# Nanobody mutations against the HTH LytTR-type domain-containing protein from Cytophagales

Target, the HTH LytTR-type domain-containing protein: MNHFSLSQHPGVHIGAHTRVQITEIVYCEGDRNYTHVHFVRRPKLTLSVTMRVLHERLGEQGFLRISRSAVVNLDYIAHYDSRQVILRNGLALPIARRRRKQVQSALESIF

Starting nanobody, the binder: QVQLQESGGGLVQPGGSLRLSCAASGFTSSVLLYRWYRQAPGEEREFVAFITTDTGIINYADSVKGRFTISRDNGKNTLYLQMNSLKPEDTAVYFCVAALPRRRHSWGQGTQVTVSS

The predicted pose of the binder on its target:
């Protein structure tokens, strides 16, 4: 008997008739009234929803808001310090000054 | 699932070099990246470097950039940290860490590096 249980995650509806697996998402970037969803292996998708709404759709347990303009998939954080997170693709994203303690506390509970 | 064993620590004079090794075994194909951390007595753990397993992306803490080199031996499941131009501030226990899916981590037991004149 295979001791691995396949985890079924049917994807999340993020808008524009699009369902994606959470594992495909690296981070989300806010741009005024639009949110850009950055993926591991496909072009970014631009949605006309706010960062707050998209974060709720994705499930706040796996994603962390680090600034006004960025929500990051926790599974893609390779490293963090007091000022930034570094993603597995090498991208460095700044942590908003007013969020630094909150973000650091959240990441300490995971790492 | 993944076991890690560090080696190569020791006593060295300032300006000297050491090469740390981390042997990985078990389900190493599931590892997303490897990290080196260090911890001096009475201090919190400090990030040193990471290397990703798929594309080989590398990152260093500013405090070691230019002096330390992280690498992997292709096919041997061994992670290395080449440490050059060592300073007393580099004295710490050095840990290798394997990052696994769903934010799981495996830690080695650590190897002591002491830089003292």

Every structure here, and every gain, loss or neutral result, is a computed estimate, not a laboratory measurement. Residues are numbered sequentially along each chain.

## F27S, L33Y and R103K

What happens when three binder residues change together? F27 and L33 are in CDR1, and R103 is in CDR3. In the starting design, F27 has no steady contact with the target. L33 rests against target residues A78 and R88. R103 lies against L74, D75 and I110 and forms a salt bridge with D75.

Prediction: the design scores far below the starting design, which remains the current lead. The model finds no reliable placement for it, so no new contacts can be read. One plausible factor is size at position 33, where tyrosine is bulkier than leucine and adds a polar group. Lysine keeps the positive charge at 103, but the three effects cannot be separated.

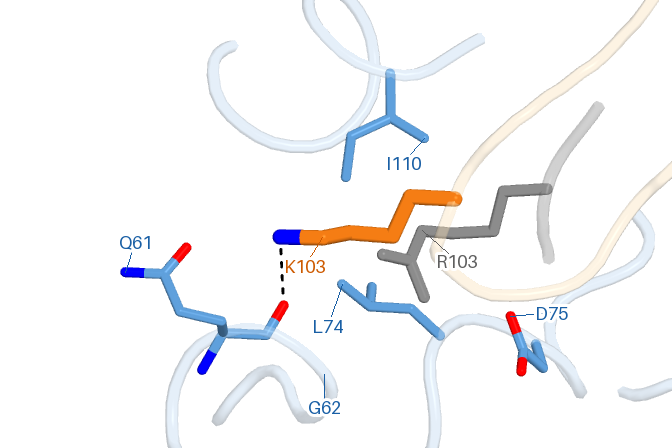
Close-up of R103K with the old side chain in gray, the new one in orange and target residues Q61, G62, L74, D75 and I110 in blue. Only one of the repeated predictions is pictured each time, with dashes for its possible hydrogen bonds; the discussion ignores those that don't recur across predictions.

## L32I and N59P

Can the binder take isoleucine at 32 and proline at 59? L32, in CDR1, sits against the target's R88. N59, in CDR2, makes only a light contact with I86.

Prediction: this pair is strongly disfavored by the calculation, and the current lead stays as it was. The modelled complex is too uncertain to give contacts for either new residue. L32I keeps a hydrophobic side chain of similar size, whereas N59P brings in a residue that restricts the backbone. Proline may therefore be the more disruptive change, though nothing here tests it alone.

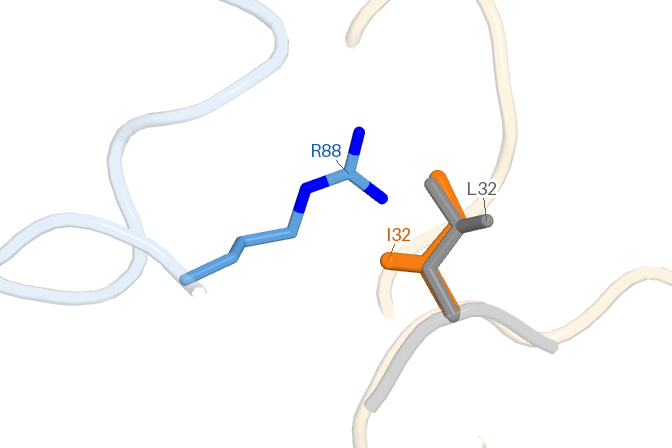
Close-up of L32I beside target residue R88.

## V31I and F50N

What if a large aromatic residue in CDR2 gives way to a small polar one? F50 lies against the target's A78, H79 and I86, and F50N replaces it with asparagine. V31I, in CDR1, changes a residue with no steady target contact.

Prediction: the design outperforms the starting design in silico and becomes the current lead. The N50 side chain now hydrogen-bonds to the backbone of A78, while I31 still has no steady contact.

Other binder residues shift too. L32 also reaches D75, D54 forms a salt bridge with R88, and the T55 side chain hydrogen-bonds to the backbone of R88. In exchange, R35 loses its hydrogen bond to A78 and R103 loses its salt bridge with D75. The new polar contacts may outweigh the lost aromatic surface, but the two mutations were not separated.

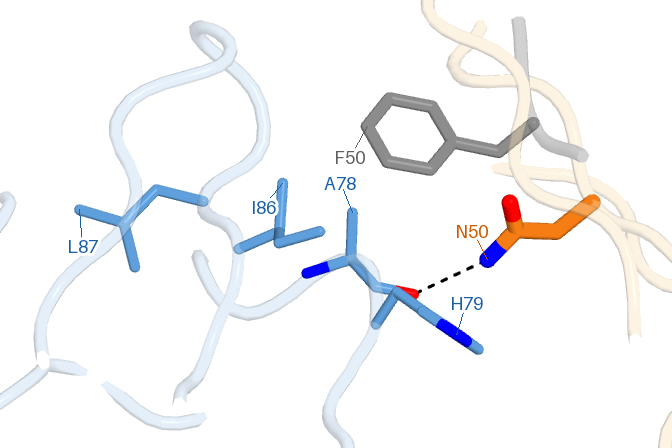
Close-up of F50N with target residues A78, H79, I86 and L87.

## N50F, I57V and R103P

Does the current lead accept phenylalanine at 50, along with I57V in CDR2 and R103P in CDR3? Its N50 side chain bonds to the backbone of A78, and I57 rests on N89. R103 touches L74 and I110, its side chain bonds to the backbone of Q61, and its own backbone bonds to D75.

Prediction: the design scores below the current lead, which is kept. F50 covers A78, H79 and I86, but V57 touches R88, N89 and G90 only lightly. P103 still meets L74 and I110 without either hydrogen bond. R35 regains its bond to A78 and H105 reaches F111, while T55 loses its bond to R88 and N59 its contact with H79. The lost hydrogen bonds are a likely cost, though no single mutation can be blamed.

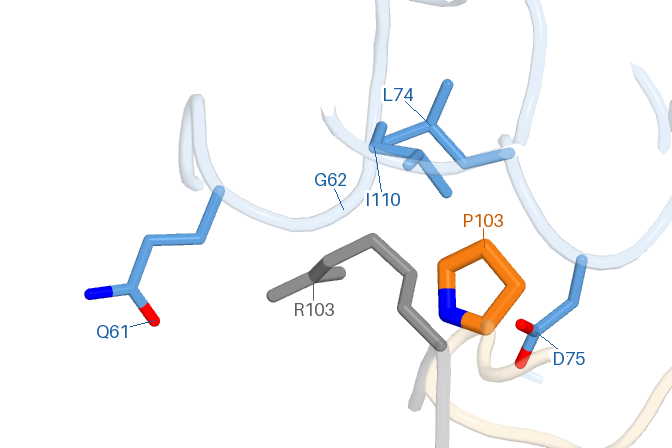
Close-up of R103P with target residues Q61, G62, L74, D75 and I110.

## A99R, R103P and H105F

How does CDR3 respond to three mutations at once? A99 has no steady target contact, and H105 only grazes I110. R103 touches L74 and I110 and takes part in hydrogen bonds with Q61 and D75.

Prediction: the set is predicted to destabilize the complex by a large margin, so the current lead does not change. No trustworthy arrangement emerges, and the contacts of R99, P103 and F105 remain unknown. Proline cannot supply the side-chain hydrogen bond that R103 makes, which may contribute. The result does not show how much each mutation matters.

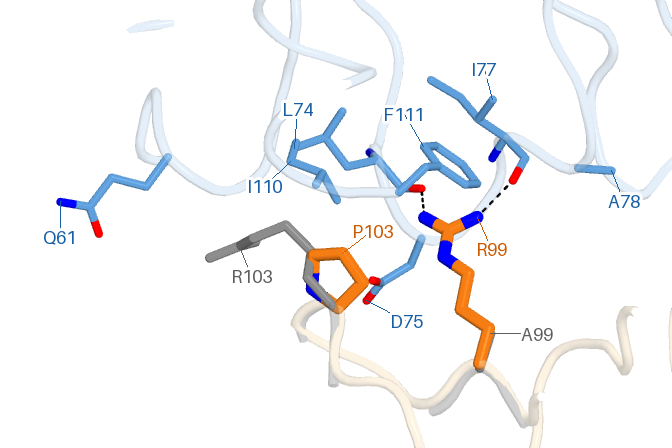
Close-up of R103P and A99R with target residues Q61, L74, D75, I77, A78, I110 and F111.

## T52V, R103L and H105F

What if three binder positions become more hydrophobic? T52, in CDR2, lies against R88. In CDR3, R103 touches L74 and I110, with its side chain bonded to the backbone of Q61 and its own backbone to D75. H105 has a slight contact with I110.

Prediction: the combination is superior by the score and becomes the current lead. V52 stays against R88. L103 keeps L74, I110 and the backbone bond to D75, but gives up the bond to Q61. F105 now rests on F111. Hydrophobic side chains plausibly suit L74, I110 and F111, although the gain belongs to the set as a whole.

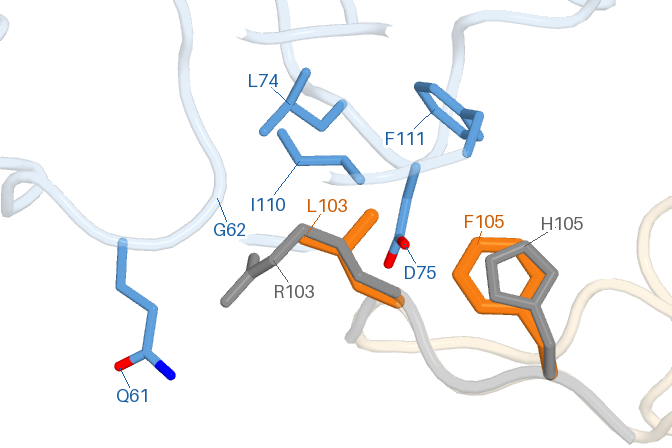
Close-up of R103L and H105F with target residues Q61, G62, L74, D75, I110 and F111.

## L33N and N59D

Can more polar or charged side chains work at 33 and 59? L33, in CDR1, touches A78 and R88. N59, in CDR2, lies against H79.

Prediction: the design falls far below the current lead, which carries on. The model cannot place it with confidence, so neither new residue has readable contacts. L33N swaps a hydrophobic side chain for a polar amide, a likely poor match for the surface beside A78. N59D adds a negative charge, and its share of the loss is unknown.

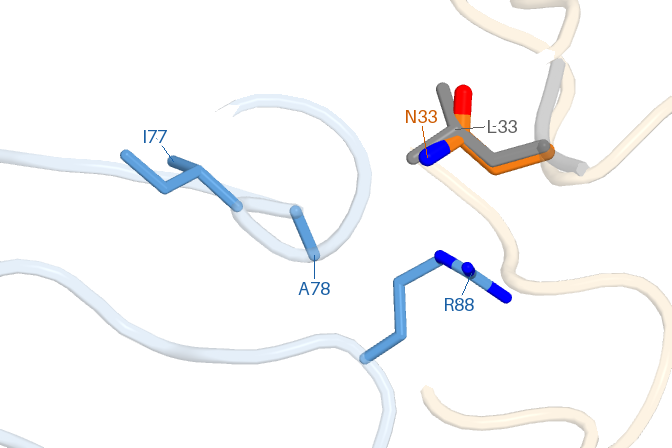
Close-up of L33N, with the variant laid onto the earlier design's pose, and target residues I77, A78 and R88.

## T55G, N59F and L103E

What follows from removing a side chain at 55, enlarging one at 59 and adding a negative charge at 103? The T55 side chain bonds to the backbone of R88, and N59 rests on H79. L103 touches L74 and I110 and makes a backbone hydrogen bond to D75.

Prediction: the calculation disfavors this design heavily, and the current lead is retained. Its position on the target is unresolved. L103E puts a negative charge where leucine met L74 and I110, close to the acidic D75, which probably hurts. T55G also removes the side chain that bonded to R88, so the loss may have several sources.

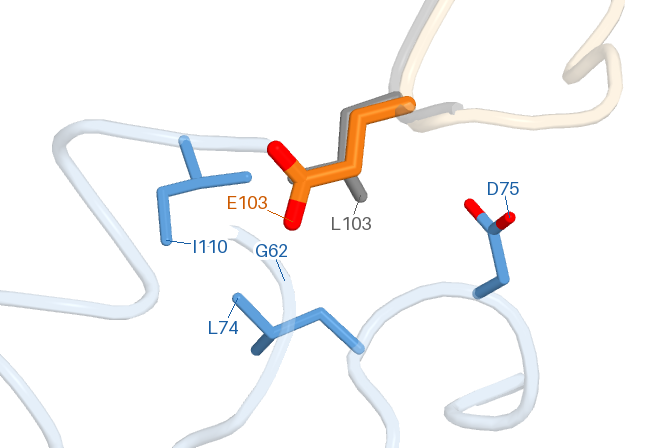
Close-up of L103E, with the variant laid onto the earlier design's pose, and target residues G62, L74, D75 and I110.

## R35V, T55D and L103M

Does the complex hold together with new side chains at 35, 55 and 103? R35, in CDR1, rests on F111. The T55 side chain bonds to the backbone of R88. L103 touches L74 and I110, and its backbone bonds to D75.

Prediction: the design underperforms the current lead by a wide margin in silico, and the lead is unchanged. The binder adopts a different pose. V35 makes only a light contact with I86, D55 has no steady contact, and M103 moves to I77, Y80 and F111. Valine is much shorter than arginine, which may help explain the lost contact with F111. The shift in pose prevents a cleaner assignment.

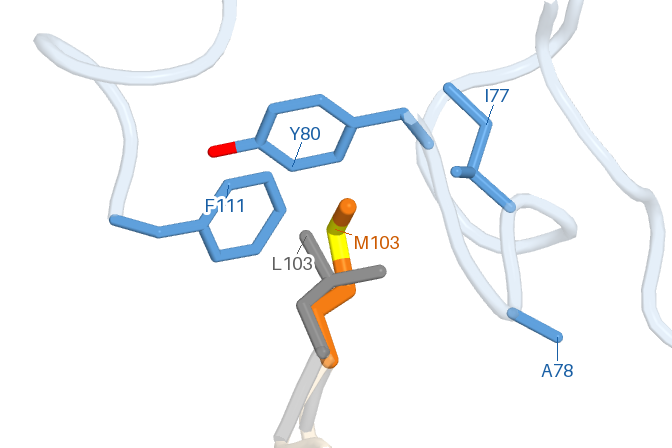
Close-up of L103M, with the old binder laid onto the new pose, and target residues I77, A78, Y80 and F111.

## I57V, N59Y and R102S

Is a larger aromatic residue at 59 useful when 57 and 102 also change? I57 lies against N89 and N59 against H79, both from CDR2. R102, in CDR3, hydrogen-bonds to D75 through its backbone.

Prediction: the design is inferior by the score, and the current lead stands. Y59 keeps H79 and adds I86, while S102 preserves the backbone bond to D75. L103 also gains contact with D75. V57, however, has only light contact with R88 and G90. Valine's smaller side chain may account for the lost contact with N89, but the contacts do not fully explain the lower score.

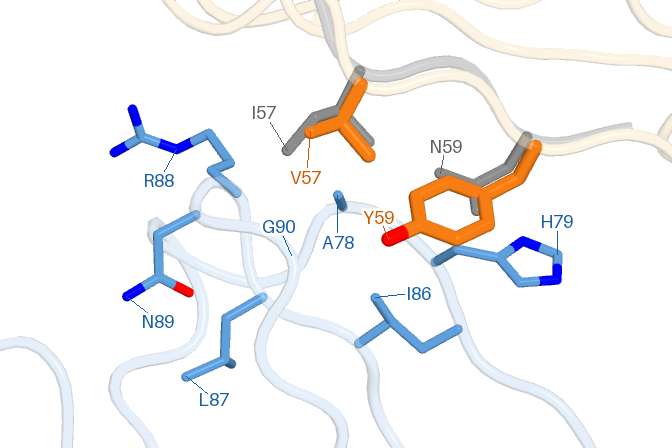
Close-up of N59Y and I57V with target residues A78, H79, I86, L87, R88, N89 and G90.

## V52P and L100G

What if CDR2 receives a proline and CDR3 a glycine? V52 rests on the target's R88. L100 has only a faint contact with D75.

Prediction: the pair is predicted to destabilize the complex strongly, leaving the current lead in place. The modelled interface is not dependable enough to describe. Proline restricts the backbone and glycine loosens it, so either could disturb its loop. Which one matters more is not resolved.

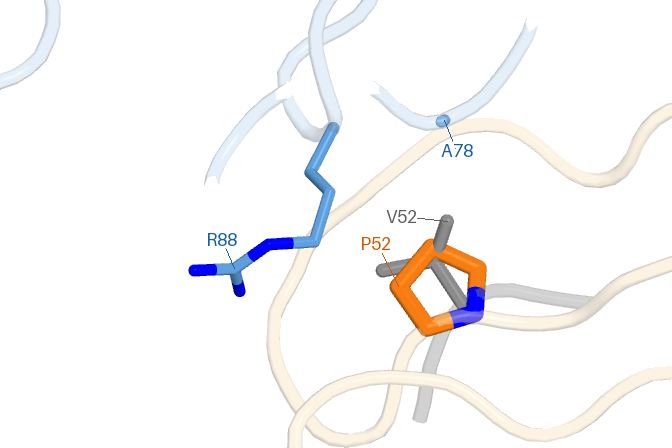
Close-up of V52P with target residues A78 and R88.

## L33F, D54F and P101Y

Can three aromatic side chains be added together? L33 touches A78 and R88. D54, in CDR2, lightly meets R88, and P101, in CDR3, lightly meets D75.

Prediction: the design scores far below the current lead, which is not replaced. None of the new aromatics can be assigned a confident contact. D54F removes a negative charge facing the positively charged R88, a plausible penalty. L33F and P101Y also add bulk, and their separate effects are hidden.

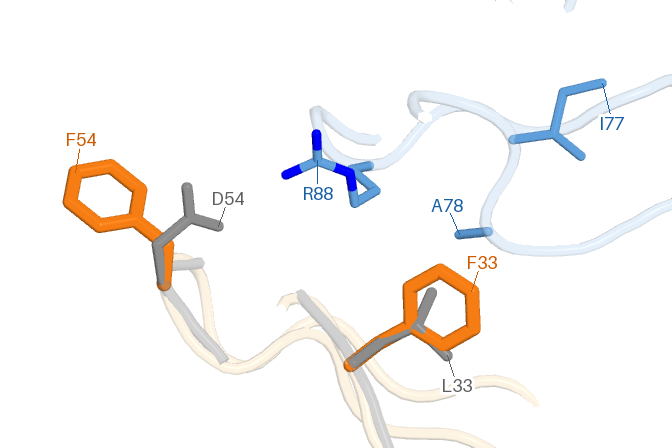
Close-up of L33F and D54F, with the variant laid onto the earlier design's pose, and target residues I77, A78 and R88.

## A99Q, L100F and R102G

What happens when three neighboring parts of CDR3 change? A99 has no steady target contact, and L100 touches D75 faintly. R102 hydrogen-bonds to D75 through its backbone.

Prediction: the design is favored by the calculation over its predecessor and becomes the current lead. Q99 makes light contacts with D75 and F111, F100 keeps its slight contact with D75, and G102 retains the backbone bond. L103, itself unchanged, now also reaches F111. That extra hydrophobic contact may help, but the cause cannot be pinned to one mutation. The preserved bond at 102 does show that it does not need arginine's side chain.

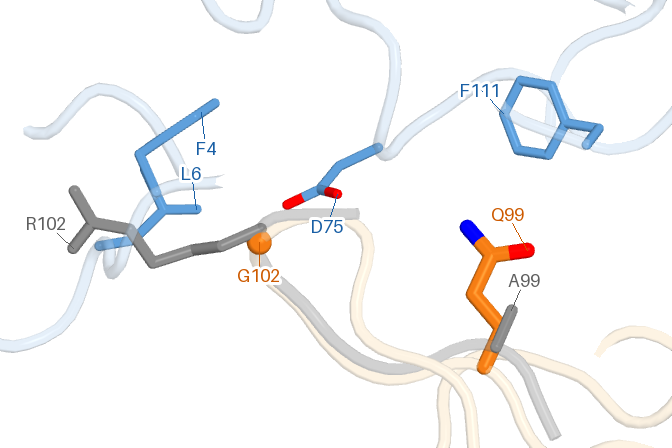
Close-up of R102G and A99Q with target residues F4, L6, D75 and F111.

## F100W, L103N and R104L

How does the current lead respond to a larger aromatic at 100, a polar residue at 103 and a hydrophobic one at 104? F100 touches D75 lightly. L103 meets L74, I110 and F111 and bonds to D75 through its backbone. R104 has no steady target contact.

Prediction: this version scores below the current lead, which remains in use. W100 still touches D75 only lightly, and L104 makes no steady contact. N103 keeps L74, I110 and the backbone bond but loses F111. D54 gains a salt bridge with R88, evidently without rescuing the score. A polar amide is probably less suitable than leucine beside these hydrophobic residues.

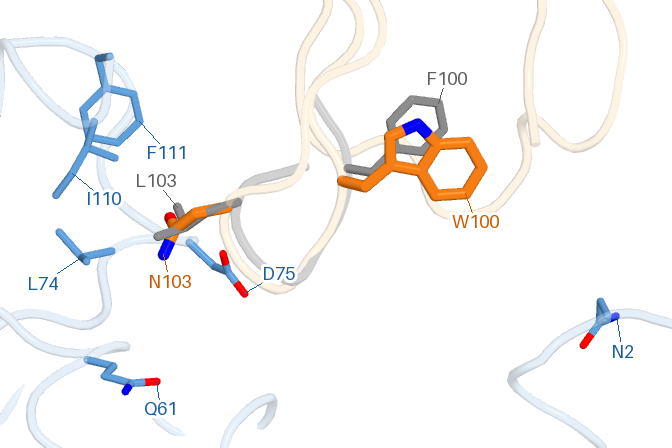
Close-up of L103N and F100W with target residues N2, Q61, L74, D75, I110 and F111.

## Q99W and F105L

Can tryptophan at 99 take over aromatic contact if 105 becomes leucine? Q99 lightly touches D75 and F111, while F105 rests more fully on F111. Both belong to CDR3.

Prediction: the exchange is heavily disfavored by the calculation, so the current lead persists. W99 does gain contact with I110 and F111, but L105 only skims I110. L103 also loses F111, and the Y37 side chain loses its hydrogen bond to the backbone of F111. Losing the aromatic ring at 105 may weaken the match to F111, though the bulky W99 could contribute too.

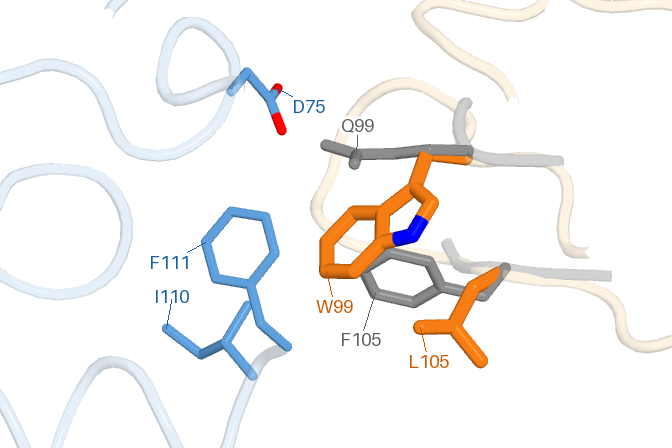
Close-up of Q99W and F105L with target residues D75, I110 and F111.

## R35F, T53S and R104K

Does position 35 need arginine? R35 rests on F111, and its side chain bonds to the backbone of A78. T53, in CDR2, and R104, in CDR3, have no steady target contact.

Prediction: the design scores level with the current lead, offering no clear gain, and is not carried forward. F35 keeps the contact with F111 but cannot make the side-chain hydrogen bond to A78. S53 and K104 remain without steady contacts, and L103 loses F111. Aromatic contact with F111 may offset the missing hydrogen bond, although the three mutations are tested only together.

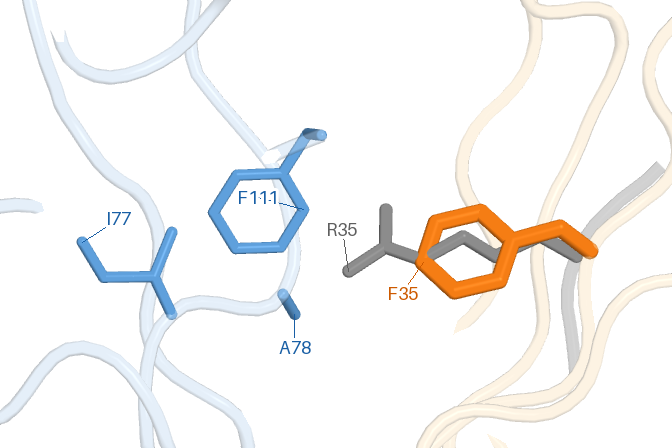
Close-up of R35F with target residues I77, A78 and F111.

## R35N and F105Y

What if 35 becomes a short polar residue and 105 gains a hydroxyl group? R35 touches F111 and bonds to the backbone of A78. F105 also rests on F111.

Prediction: the pair underperforms in silico, and the current lead is kept. N35 has no steady target contact. Y105 touches I110 and F111 only lightly, and Y37 loses its bond to the backbone of F111. Asparagine is shorter than arginine, a likely reason for the missing contacts at 35. The weaker contact at 105 may add to the loss.

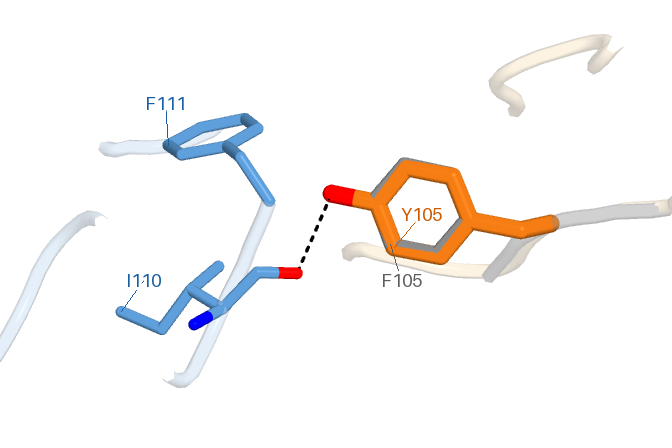
Close-up of F105Y with target residues I110 and F111.

## L103F and R104Y

Would aromatic side chains at 103 and 104 improve CDR3? L103 touches L74, I110 and F111, and its backbone bonds to D75. R104 has no steady contact with the target.

Prediction: the design is inferior by the score, and the current lead holds. F103 meets L74, D75 and I110, but the contact with F111 and the backbone bond to D75 are gone. Y104 still makes no steady contact. Phenylalanine's larger, rigid ring may fit less well than leucine here, with R104Y as a possible second factor.

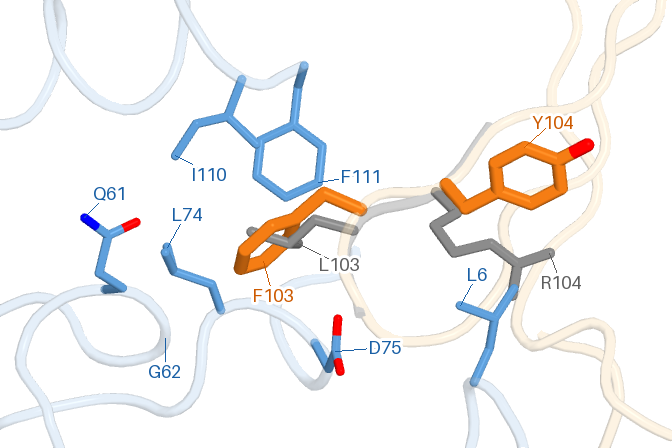
Close-up of L103F and R104Y with target residues L6, Q61, G62, L74, D75, I110 and F111.

## R35L and N59S

Can smaller side chains serve at 35 and 59? R35 touches F111 and bonds to the backbone of A78. N59 lies against H79.

Prediction: the design drops far below the current lead, which is again retained. The model offers no dependable pose from which to read L35 or S59. Leucine lacks the polar group that lets R35 bond to A78, and serine is smaller than asparagine beside H79. Either loss could matter, but the result does not divide them.

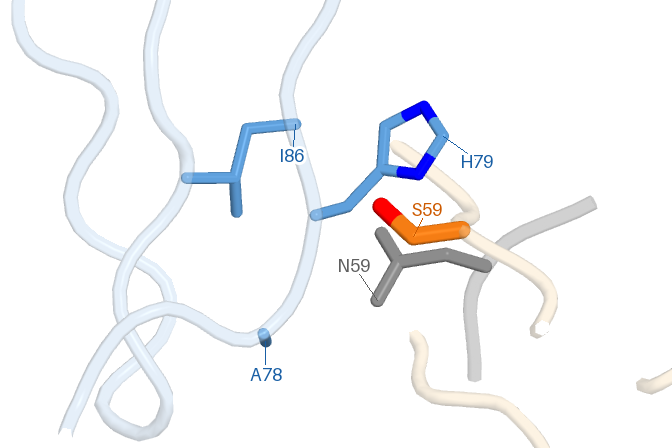
Close-up of N59S with target residues A78, H79 and I86.

## The final design

Which design leads after all these comparisons? It is the one formed by A99Q, L100F and R102G on top of the earlier accepted mutations. Relative to the start, it carries V31I, F50N, T52V, A99Q, L100F, R102G, R103L and H105F. It is predicted to be far better than the starting design, with a confidently modelled interface.

Final nanobody: QVQLQESGGGLVQPGGSLRLSCAASGFTSSILLYRWYRQAPGEEREFVANIVTDTGIINYADSVKGRFTISRDNGKNTLYLQMNSLKPEDTAVYFCVAQFPGLRFSWGQGTQVTVSS

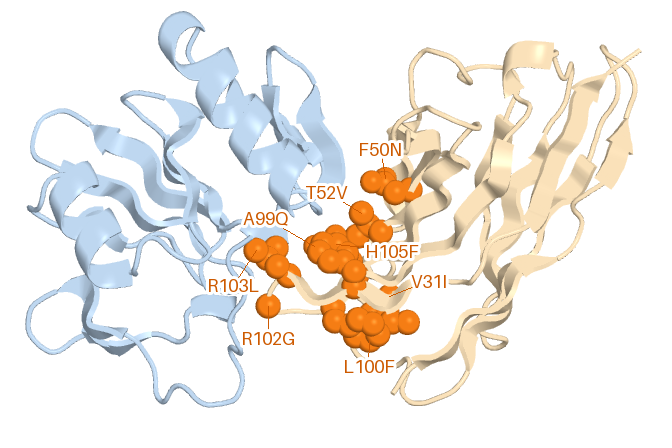
The whole final complex, with the target in pale blue, the binder in pale orange and side chains that differ from the start as orange spheres.

## What does this target want from a binder?

The predictions favor a hydrophobic CDR3 contact beside L74, I110 and F111. Leucine at 103 fits this best among the designs tried, and its backbone also bonds to D75. Designs with lysine, proline, glutamate, methionine, asparagine or phenylalanine there all score lower, always alongside other mutations. Phenylalanine at 105 is well matched to F111 in the final design, while the sets containing leucine or tyrosine there lose ground.

Around A78 and R88, the predictions favor leucine at 33, with every set containing tyrosine, asparagine or phenylalanine falling far behind. Asparagine at 50 can bond to the backbone of A78. Valine at 52 suits R88, and threonine at 55 adds a side-chain bond to that residue's backbone. Sets with glycine or aspartate at 55 fare much worse.

Position 35 appears to need contact with F111. Arginine provides it, and phenylalanine is a possible alternative, whereas the sets with valine, asparagine or leucine score lower. At 57, isoleucine reaches N89 better than valine. At 59, asparagine beside H79 remains the safest choice among those tried.

The predictions advise against proline at 52, 59 or 103, a negative charge at 103, and extra bulk at 33. These cautions stay provisional because the mutations came in groups. A new contact alone is also a poor guide: tyrosine at 59 and tryptophan at 99 both gain contacts in designs that score lower overall.